Scientist: The target is a type III pantothenate kinase from Alphaproteobacteria: MLLVIDGGNTNIVFGLRQGKDQFLNWRKSTDPAFTADDYASWLAFHLKSHDYTFADITGIMISTVVPETLPALRRFAGRYIDAPCYVLTADDLSHGVTIAIDKPEQAGADRIANAAAVSSIYACPSIVIDFGTATTFDYISGEGEYCGGVISPGVNLSIDALYQAAARLPLIDPAHWHKDLPIIGKTTIAAMNSGLFFGYISLFEGIVARIKDNANAPDATVVATGGLGAIFCDASPIINIYDPTLTLKGLAIIFERQQVTL

The starting nanobody, numbered sequentially rather than by an antibody scheme, is: QVQLVESGGGLVQAEGSLRLSCLVSGDTRGYAGIGWYRQAPGKQREFVARINYQGNTNYADSVRGRFTISKDNSKKTLYLQMGSLQPEDTAVYYCRLTKNGPYWGQGTQVTVSS

Predicted complex (target, then binder):
Amino acid sequence: MLLVIDGGNTNIVFGLRQGKDQFLNWRKSTDPAFTADDYASWLAFHLKSHDYTFADITGIMISTVVPETLPALRRFAGRYIDAPCYVLTADDLSHGVTIAIDKPEQAGADRIANAAAVSSIYACPSIVIDFGTATTFDYISGEGEYCGGVISPGVNLSIDALYQAAARLPLIDPAHWHKDLPIIGKTTIAAMNSGLFFGYISLFEGIVARIKDNANAPDATVVATGGLGAIFCDASPIINIYDPTLTLKGLAIIFERQQVTL
Amino acid sequence: QVQLVESGGGLVQAEGSLRLSCLVSGDTRGYAGIGWYRQAPGKQREFVARINYQGNTNYADSVRGRFTISKDNSKKTLYLQMGSLQPEDTAVYYCRLTKNGPYWGQGTQVTVSS
Repeated sequence: MLLVIDGGNTNIVFGLRQGKDQFLNWRKSTDPAFTADDYASWLAFHLKSHDYTFADITGIMISTVVPETLPALRRFAGRYIDAPCYVLTADDLSHGVTIAIDKPEQAGADRIANAAAVSSIYACPSIVIDFGTATTFDYISGEGEYCGGVISPGVNLSIDALYQAAARLPLIDPAHWHKDLPIIGKTTIAAMNSGLFFGYISLFEGIVARIKDNANAPDATVVATGGLGAIFCDASPIINIYDPTLTLKGLAIIFERQQVTL
Repeated sequence: QVQLVESGGGLVQAEGSLRLSCLVSGDTRGYAGIGWYRQAPGKQREFVARINYQGNTNYADSVRGRFTISKDNSKKTLYLQMGSLQPEDTAVYYCRLTKNGPYWGQGTQVTVSS
């Protein structure tokens, strides 16, 4: 089985490919202090709960946007797993994604993985919305090229900012958001929920519309990923597809590309 | 690092056939696909046909059923078999390989006379 590792700013996602486009996946907090043995003991527990061991892993693809975590992840792979291991970078690995931005070497590995996924699985041109630590919007051309995008504050960062802005405002839990929330809140909590939820919908709908207009791509497929993507996909028709494993699928595709030459 | 050299272009009568070749050299590991594009005088370059790293083919609507893309891995060569050629197929044909960036050949001229 293929193990894919998506190292984000907040969480590292470990994906074990079960079949075509299917994953078991687990999340661990992103912490540069974690050792190879910390990853091994944690993942061994989750593998055992599904009757797997490290011996069942036949390949590894590592991606991280936090470079400080990479040495321990490499040592984990090398020490505990006897299988081919690749690290996705913009310029060192031949990942098969054309990067059409001013400094291609600075493209994030998660963005490259998402571009590989949408250009292989879904229609292009496309716009990828990743509801992560930041909310990112990436434009993928009709040729599958990563063309750049937009970075906005993430949902949780926006919640935290409102909480910190005044001593008496409560911390909002987005788990209760739904499309039928009242727009005019009659309590402080209701007003905060409305402003955060509907304000955020207005934010990404507006950005998507601007990207479509600027790129002359009114029919671009909008693919959402990230933890809150399901709620927003249900609330806004501009999101065509919600794929919570998009980045993992992209990493698996890039791993497959390493196995072939013309 | 990857180099592409097209050959097989020329002058052909309408309804005729032609086979283009693209010789690939250099390191192709991690490529996403390889294909053909064309550019007629005064027009933008347009997609013709592509074969991805898994061997799946894709064609532009304008050539589907008339053109066939194939490759020979032992010869590191991509082919485009062009049948039922029409004057509107007149263009410079380019080979393109997709890795981290596009690699383009120099192109080969195809001219279809009536």

How does it sit?

Colleague: All structures and binding effects here are computed, not measured. The nanobody's CDR1 lies against the target's C-terminal tail and the loop around target G96. CDR2 meets the helix carrying target E256 and R257, while CDR3 follows target L93 to T98. Binder Y37 and R96 reach target E143.

Scientist: What does Y53R+G101R do?

Colleague: It is predicted to be severely damaging, leaving no reliable pose. Binder Y53 rests on target E256 and R257 and hydrogen-bonds to E256, while binder G101 grazes target T98. Either arginine could be responsible, so the starting design remains the baseline.

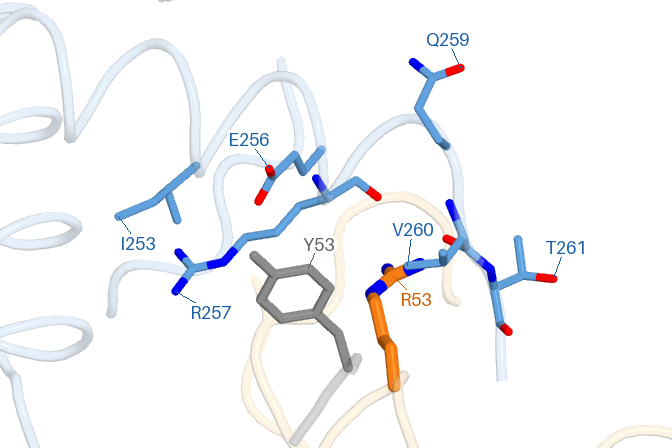
Y53R with target E256 and R257, with old side chains in gray, new ones in orange and target residues in blue. Dashes in these pictures mark polar contacts in a single prediction; the text follows the consensus of the predictions, so the two can differ.

Scientist: And T28N+R29L?

Colleague: Predicted binding is far weaker, with no dependable placement. Binder T28 touches target L262 and hydrogen-bonds to its backbone, and binder R29 leans on target Q258 and T261. Both changes may disturb the hold on the tail.

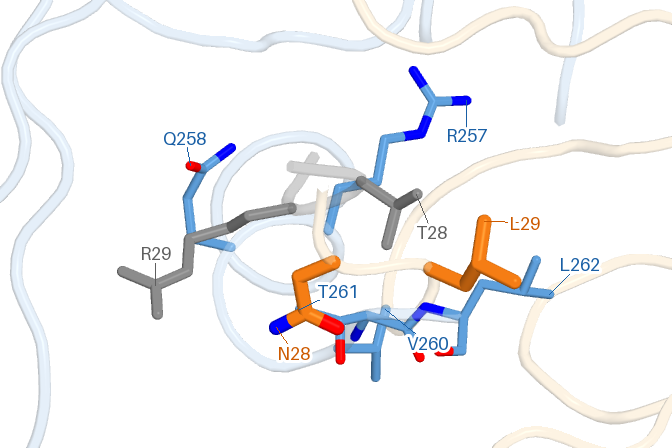
T28N and R29L with target Q258, T261 and L262.

Scientist: How about N52E+P102Y?

Colleague: This mutant is predicted to be advantageous and becomes the baseline. Binder P102 lies against target T98; tyrosine keeps that contact and reaches target E145, packing against it and forming a hydrogen bond. That may explain the gain, though N52E could contribute despite neither residue there making steady contact.

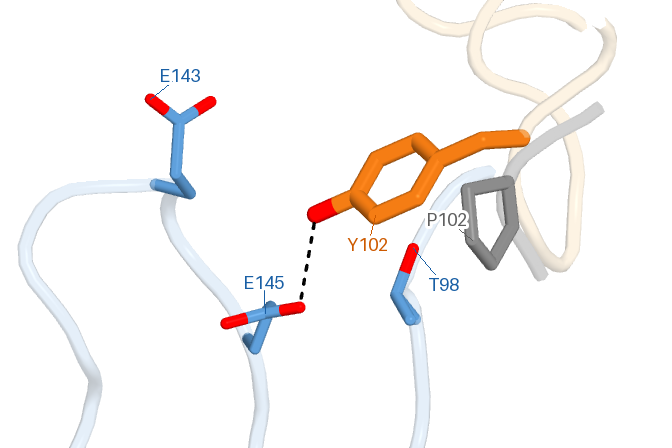
P102Y with target T98, E143 and E145.

Scientist: What happens with Y31G+Q54N+K99S?

Colleague: Predicted binding is stronger, so all three carry forward. Binder position 31 gives up its packing on target T261 and L262, and position 54 stays out of steady contact. Binder K99 touches target S94 and pairs backbones with G96 and V97, whereas serine bonds with target T98. Binder N100 gains bonds to the backbone of target A90 and I99, although binder R29 and Y53 lose some packing. Smaller side chains may let CDR3 settle better, but no change is isolated.

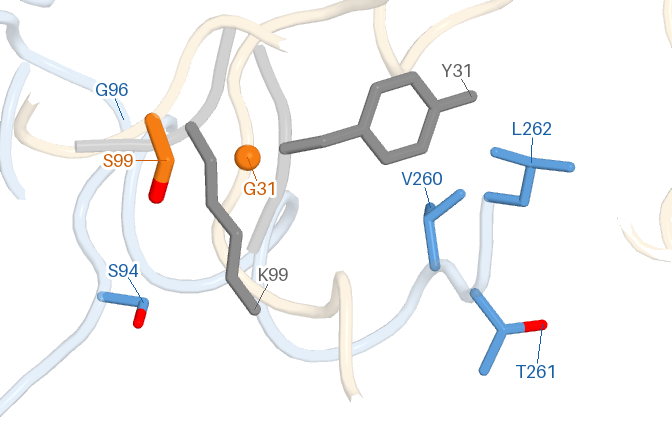
Y31G and K99S with target S94, G96, T261 and L262.

Scientist: What about T28F+Y53F+R96H?

Colleague: It is predicted to be highly damaging, and the pose becomes uncertain. Phenylalanines lack the hydroxyls that binder T28 and Y53 can offer the target's L262 backbone and E256. Histidine is shorter than binder R96 and usually neutral, a poor substitute in its salt bridge to target E143. The blame cannot be divided.

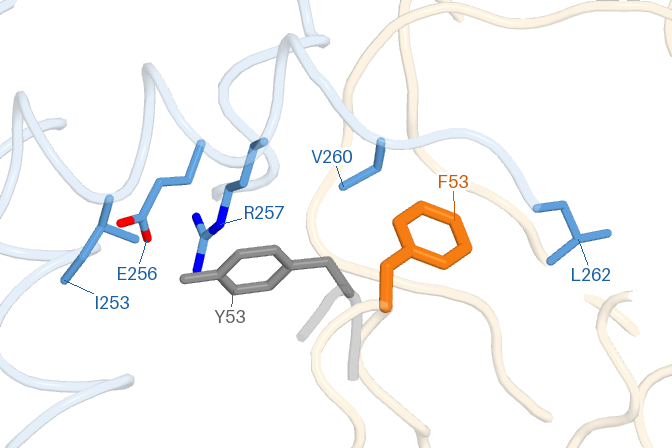
Y53F with target I253, E256 and R257.

Scientist: And G31R+S99G?

Colleague: Predicted binding is much weaker, without a credible pose. Binder G31 skims target G96 and R257, where arginine might bring crowding and charge repulsion. Glycine at binder 99 could loosen the backbone that bonds with target T98.

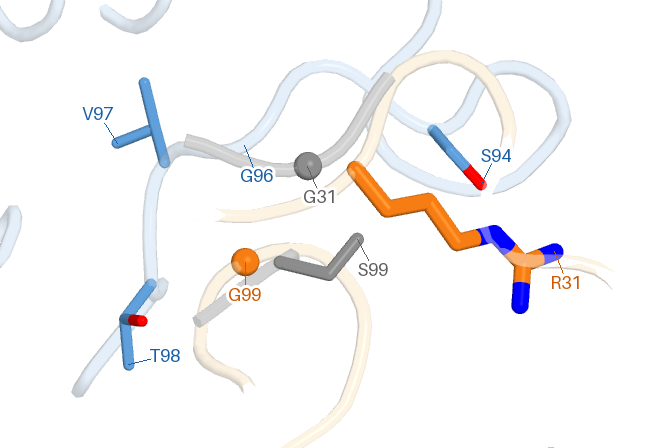
G31R and S99G with target S94, G96 and T98.

Scientist: How does G30N+Y53N fare?

Colleague: The pair is predicted to be very damaging, with no settled arrangement. Binder G30 makes backbone hydrogen bonds with target G96 and R257, perhaps leaving little room for a side chain. Asparagine at binder 53 also removes the ring lying across target I253, E256 and R257.

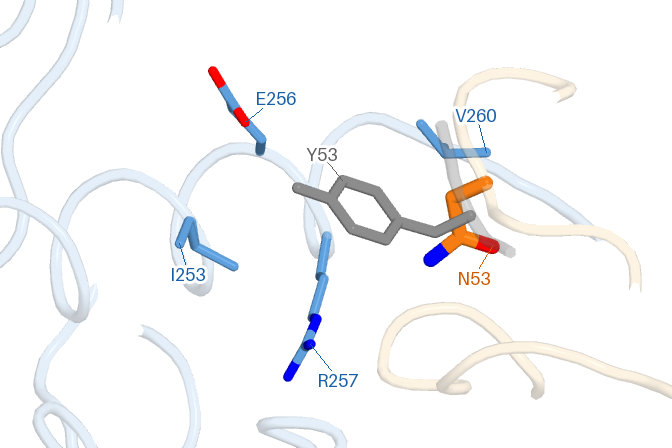
Y53N with target I253, E256 and R257.

Scientist: What does R29P do?

Colleague: Predicted binding is far weaker, and no convincing pose remains. Binder R29 now only brushes target S94 and the tail, so lost contacts explain little. Proline restricts the backbone and may distort the neighboring binder G30.

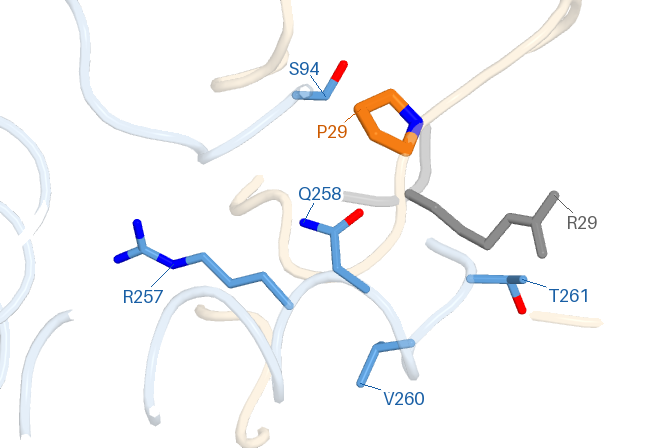
R29P with target S94, R257, Q258 and T261.

Scientist: And N100L+G101W+Y102F?

Colleague: This mutant is predicted to be severely damaging and cannot be placed reliably. Binder N100 hydrogen-bonds to the backbone of target A90, L93, H95 and G96, which leucine's side chain cannot do. Tryptophan adds bulk near target T98, and phenylalanine lacks the hydroxyl for target E145. Any of these could matter.

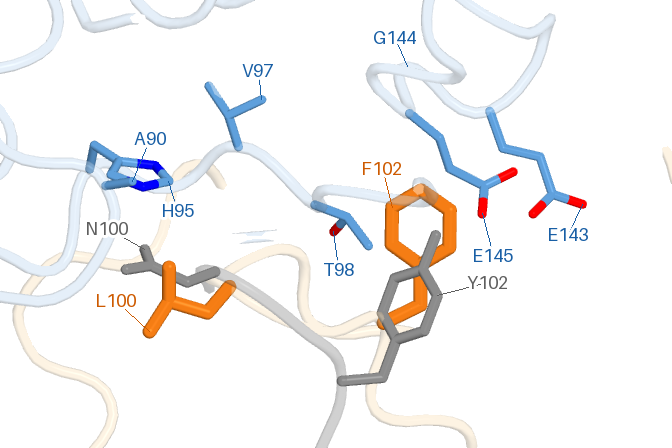
N100L and Y102F with target A90, H95, T98 and E145.

Scientist: What about R29G+S99V?

Colleague: Predicted binding is much weaker, with the placement in doubt. Glycine removes binder R29's light contacts with the tail and may slacken CDR1. Branched valine might hinder binder 99's backbone pairing with target T98.

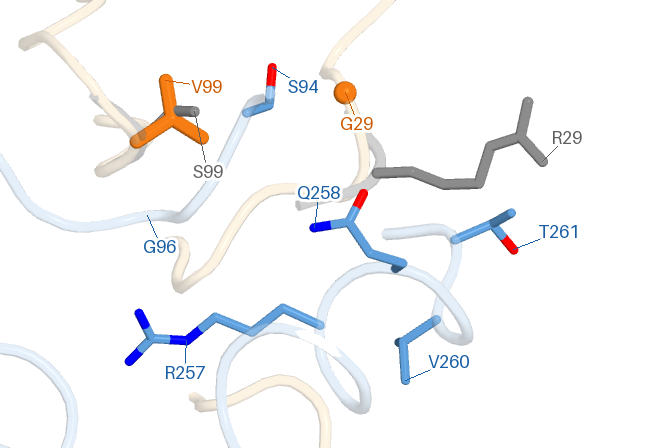
R29G and S99V with target S94, G96, R257 and Q258.

Scientist: And S99G+Y102H?

Colleague: It is predicted to be highly damaging, yielding no trustworthy pose. Histidine may not reach target E145 as binder Y102 does. S99G recurs in a losing mutant, which casts suspicion on it without isolating it.

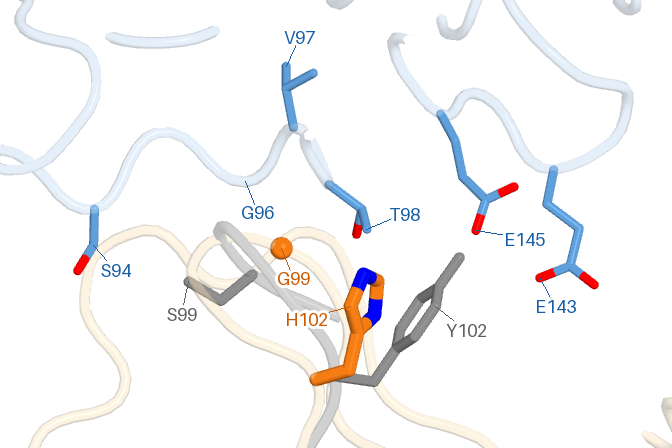
S99G and Y102H with target G96, T98 and E145.

Scientist: What does S99D do?

Colleague: Predicted binding is far weaker, with no dependable pose. Binder S99 bonds to target T98 through its backbone, yet the side chain evidently matters. Lysine and serine both allow a pose, so size alone is an unlikely cause; a negative charge may sit badly beside the target loop's carbonyls.

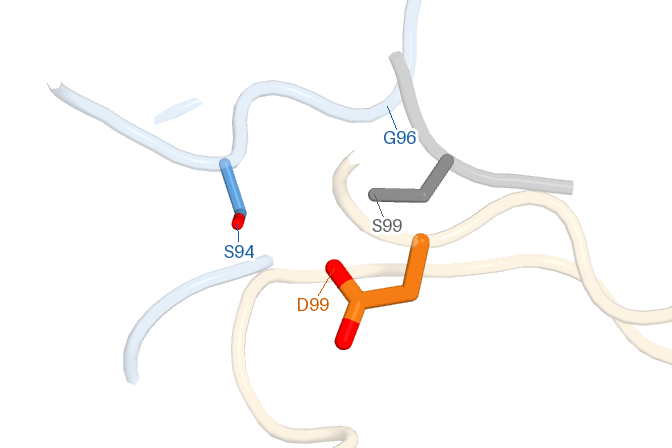
S99D with target S94 and G96.

Scientist: How about Y102N?

Colleague: It is predicted to be tolerated, with about the same outcome, and the baseline keeps tyrosine. Asparagine loses target E145 and only grazes target T98. Binder R96 trades its salt bridge with target E143 for a hydrogen bond to target T98, and binder N100 lets go of target A90. Those lost contacts appear dispensable or replaceable.

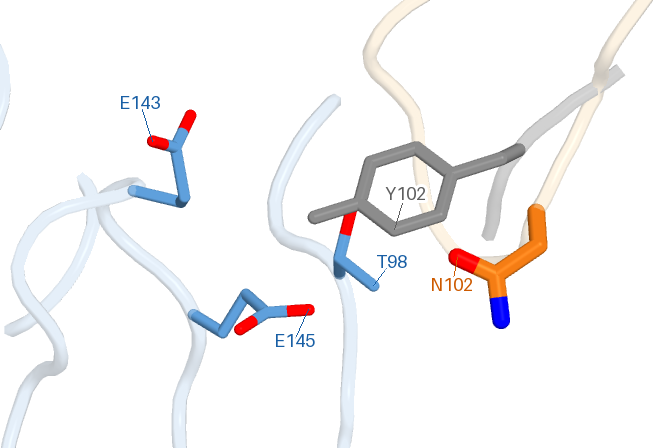
Y102N with target T98, E143 and E145.

Scientist: And N100Y?

Colleague: This change is predicted to be very damaging, leaving the pose unresolved. Binder N100's compact amide can both donate and accept hydrogen bonds within the target loop from A90 to G96. A large ring probably cannot fit there or reproduce that network.

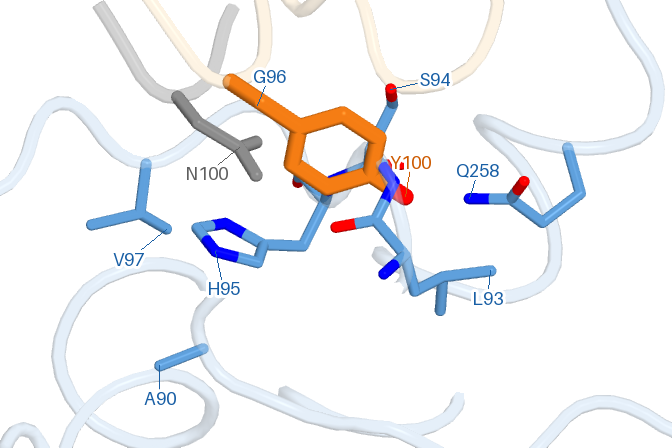
N100Y with target A90, L93, H95 and G96.

Scientist: What happens with G33S?

Colleague: Predicted binding is stronger, making this the new baseline. Binder G33 has no steady contact, whereas serine lightly touches target L262, and binder K71 gains a hydrogen bond to the backbone of target T261. So little direct contact suggests an indirect benefit, perhaps a steadier CDR1.

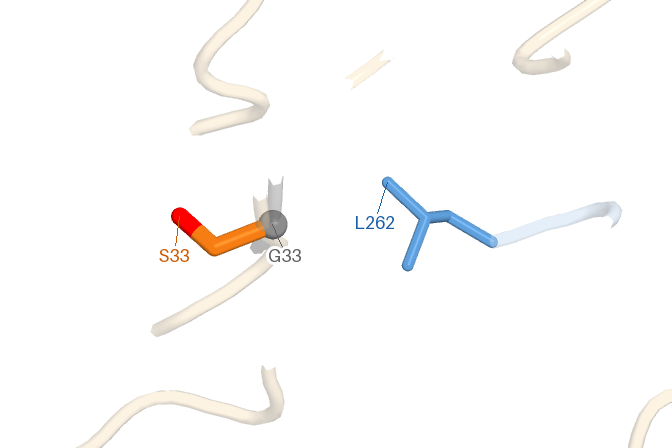
G33S with target L262.

Scientist: What about T98Y+S99K+N100R?

Colleague: Predicted binding is much weaker, with no credible placement. Binder T98, which skims target G96 and T98, becomes bulky, and long arginine replaces binder N100's amide. Lysine at binder 99 is compatible with the starting pose, so the other changes are likelier culprits.

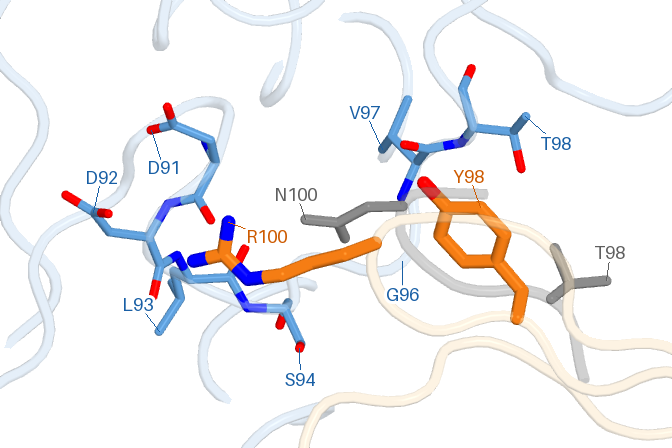
T98Y and N100R with target L93, S94, G96 and T98.

Scientist: And Y53R?

Colleague: Even alone it is predicted to be severely damaging, with no reliable pose. In this baseline, binder Y53 lies on target I253, E256 and R257 without the earlier hydrogen bond. Arginine could pair with E256, but it gives up the ring and brings positive charge near R257, which probably costs more.

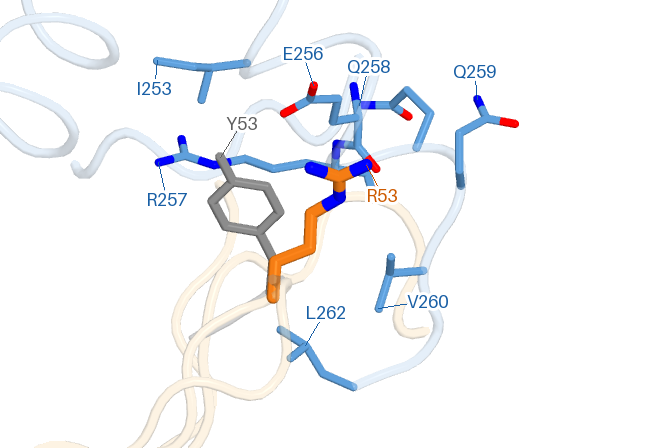
Y53R with target I253, E256 and R257.

Scientist: Which design is best overall?

Colleague: The one carrying Y31G+G33S+N52E+Q54N+K99S+P102Y. Its predicted binding is far stronger than the starting design's, and its interface is modelled with confidence.

Its sequence is: QVQLVESGGGLVQAEGSLRLSCLVSGDTRGGASIGWYRQAPGKQREFVARIEYNGNTNYADSVRGRFTISKDNSKKTLYLQMGSLQPEDTAVYYCRLTSNGYYWGQGTQVTVSS

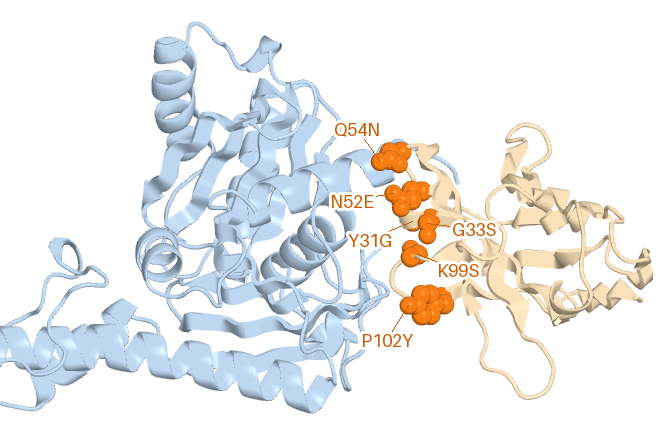
The final complex, with the target in pale blue, the binder in pale orange and changed side chains as orange spheres.

Scientist: So what does this target want from a binder?

Colleague: The predictions favor hydrogen bonds to its exposed backbone, supported by packing on the helix and tail. Binder N100 supplies a compact amide for the target loop from A90 to G96, and small, neutral S99 pairs with target V97 and T98. Binder G30 bridges target G96 and R257, while binder Y53 lays a ring on target I253, E256 and R257. Binder T28, I34 and L97 gather around target L262, with serine favored at binder 33 and binder K71 holding target T261. Binder 102 is more forgiving, accepting tyrosine or asparagine.

The clearest things to avoid in the binder are proline at 29, arginine at 53, aspartate at 99 and tyrosine at 100, each predicted to be very damaging alone. The case against replacing binder T28, G30 or G31 is less certain, because it rests on combined changes.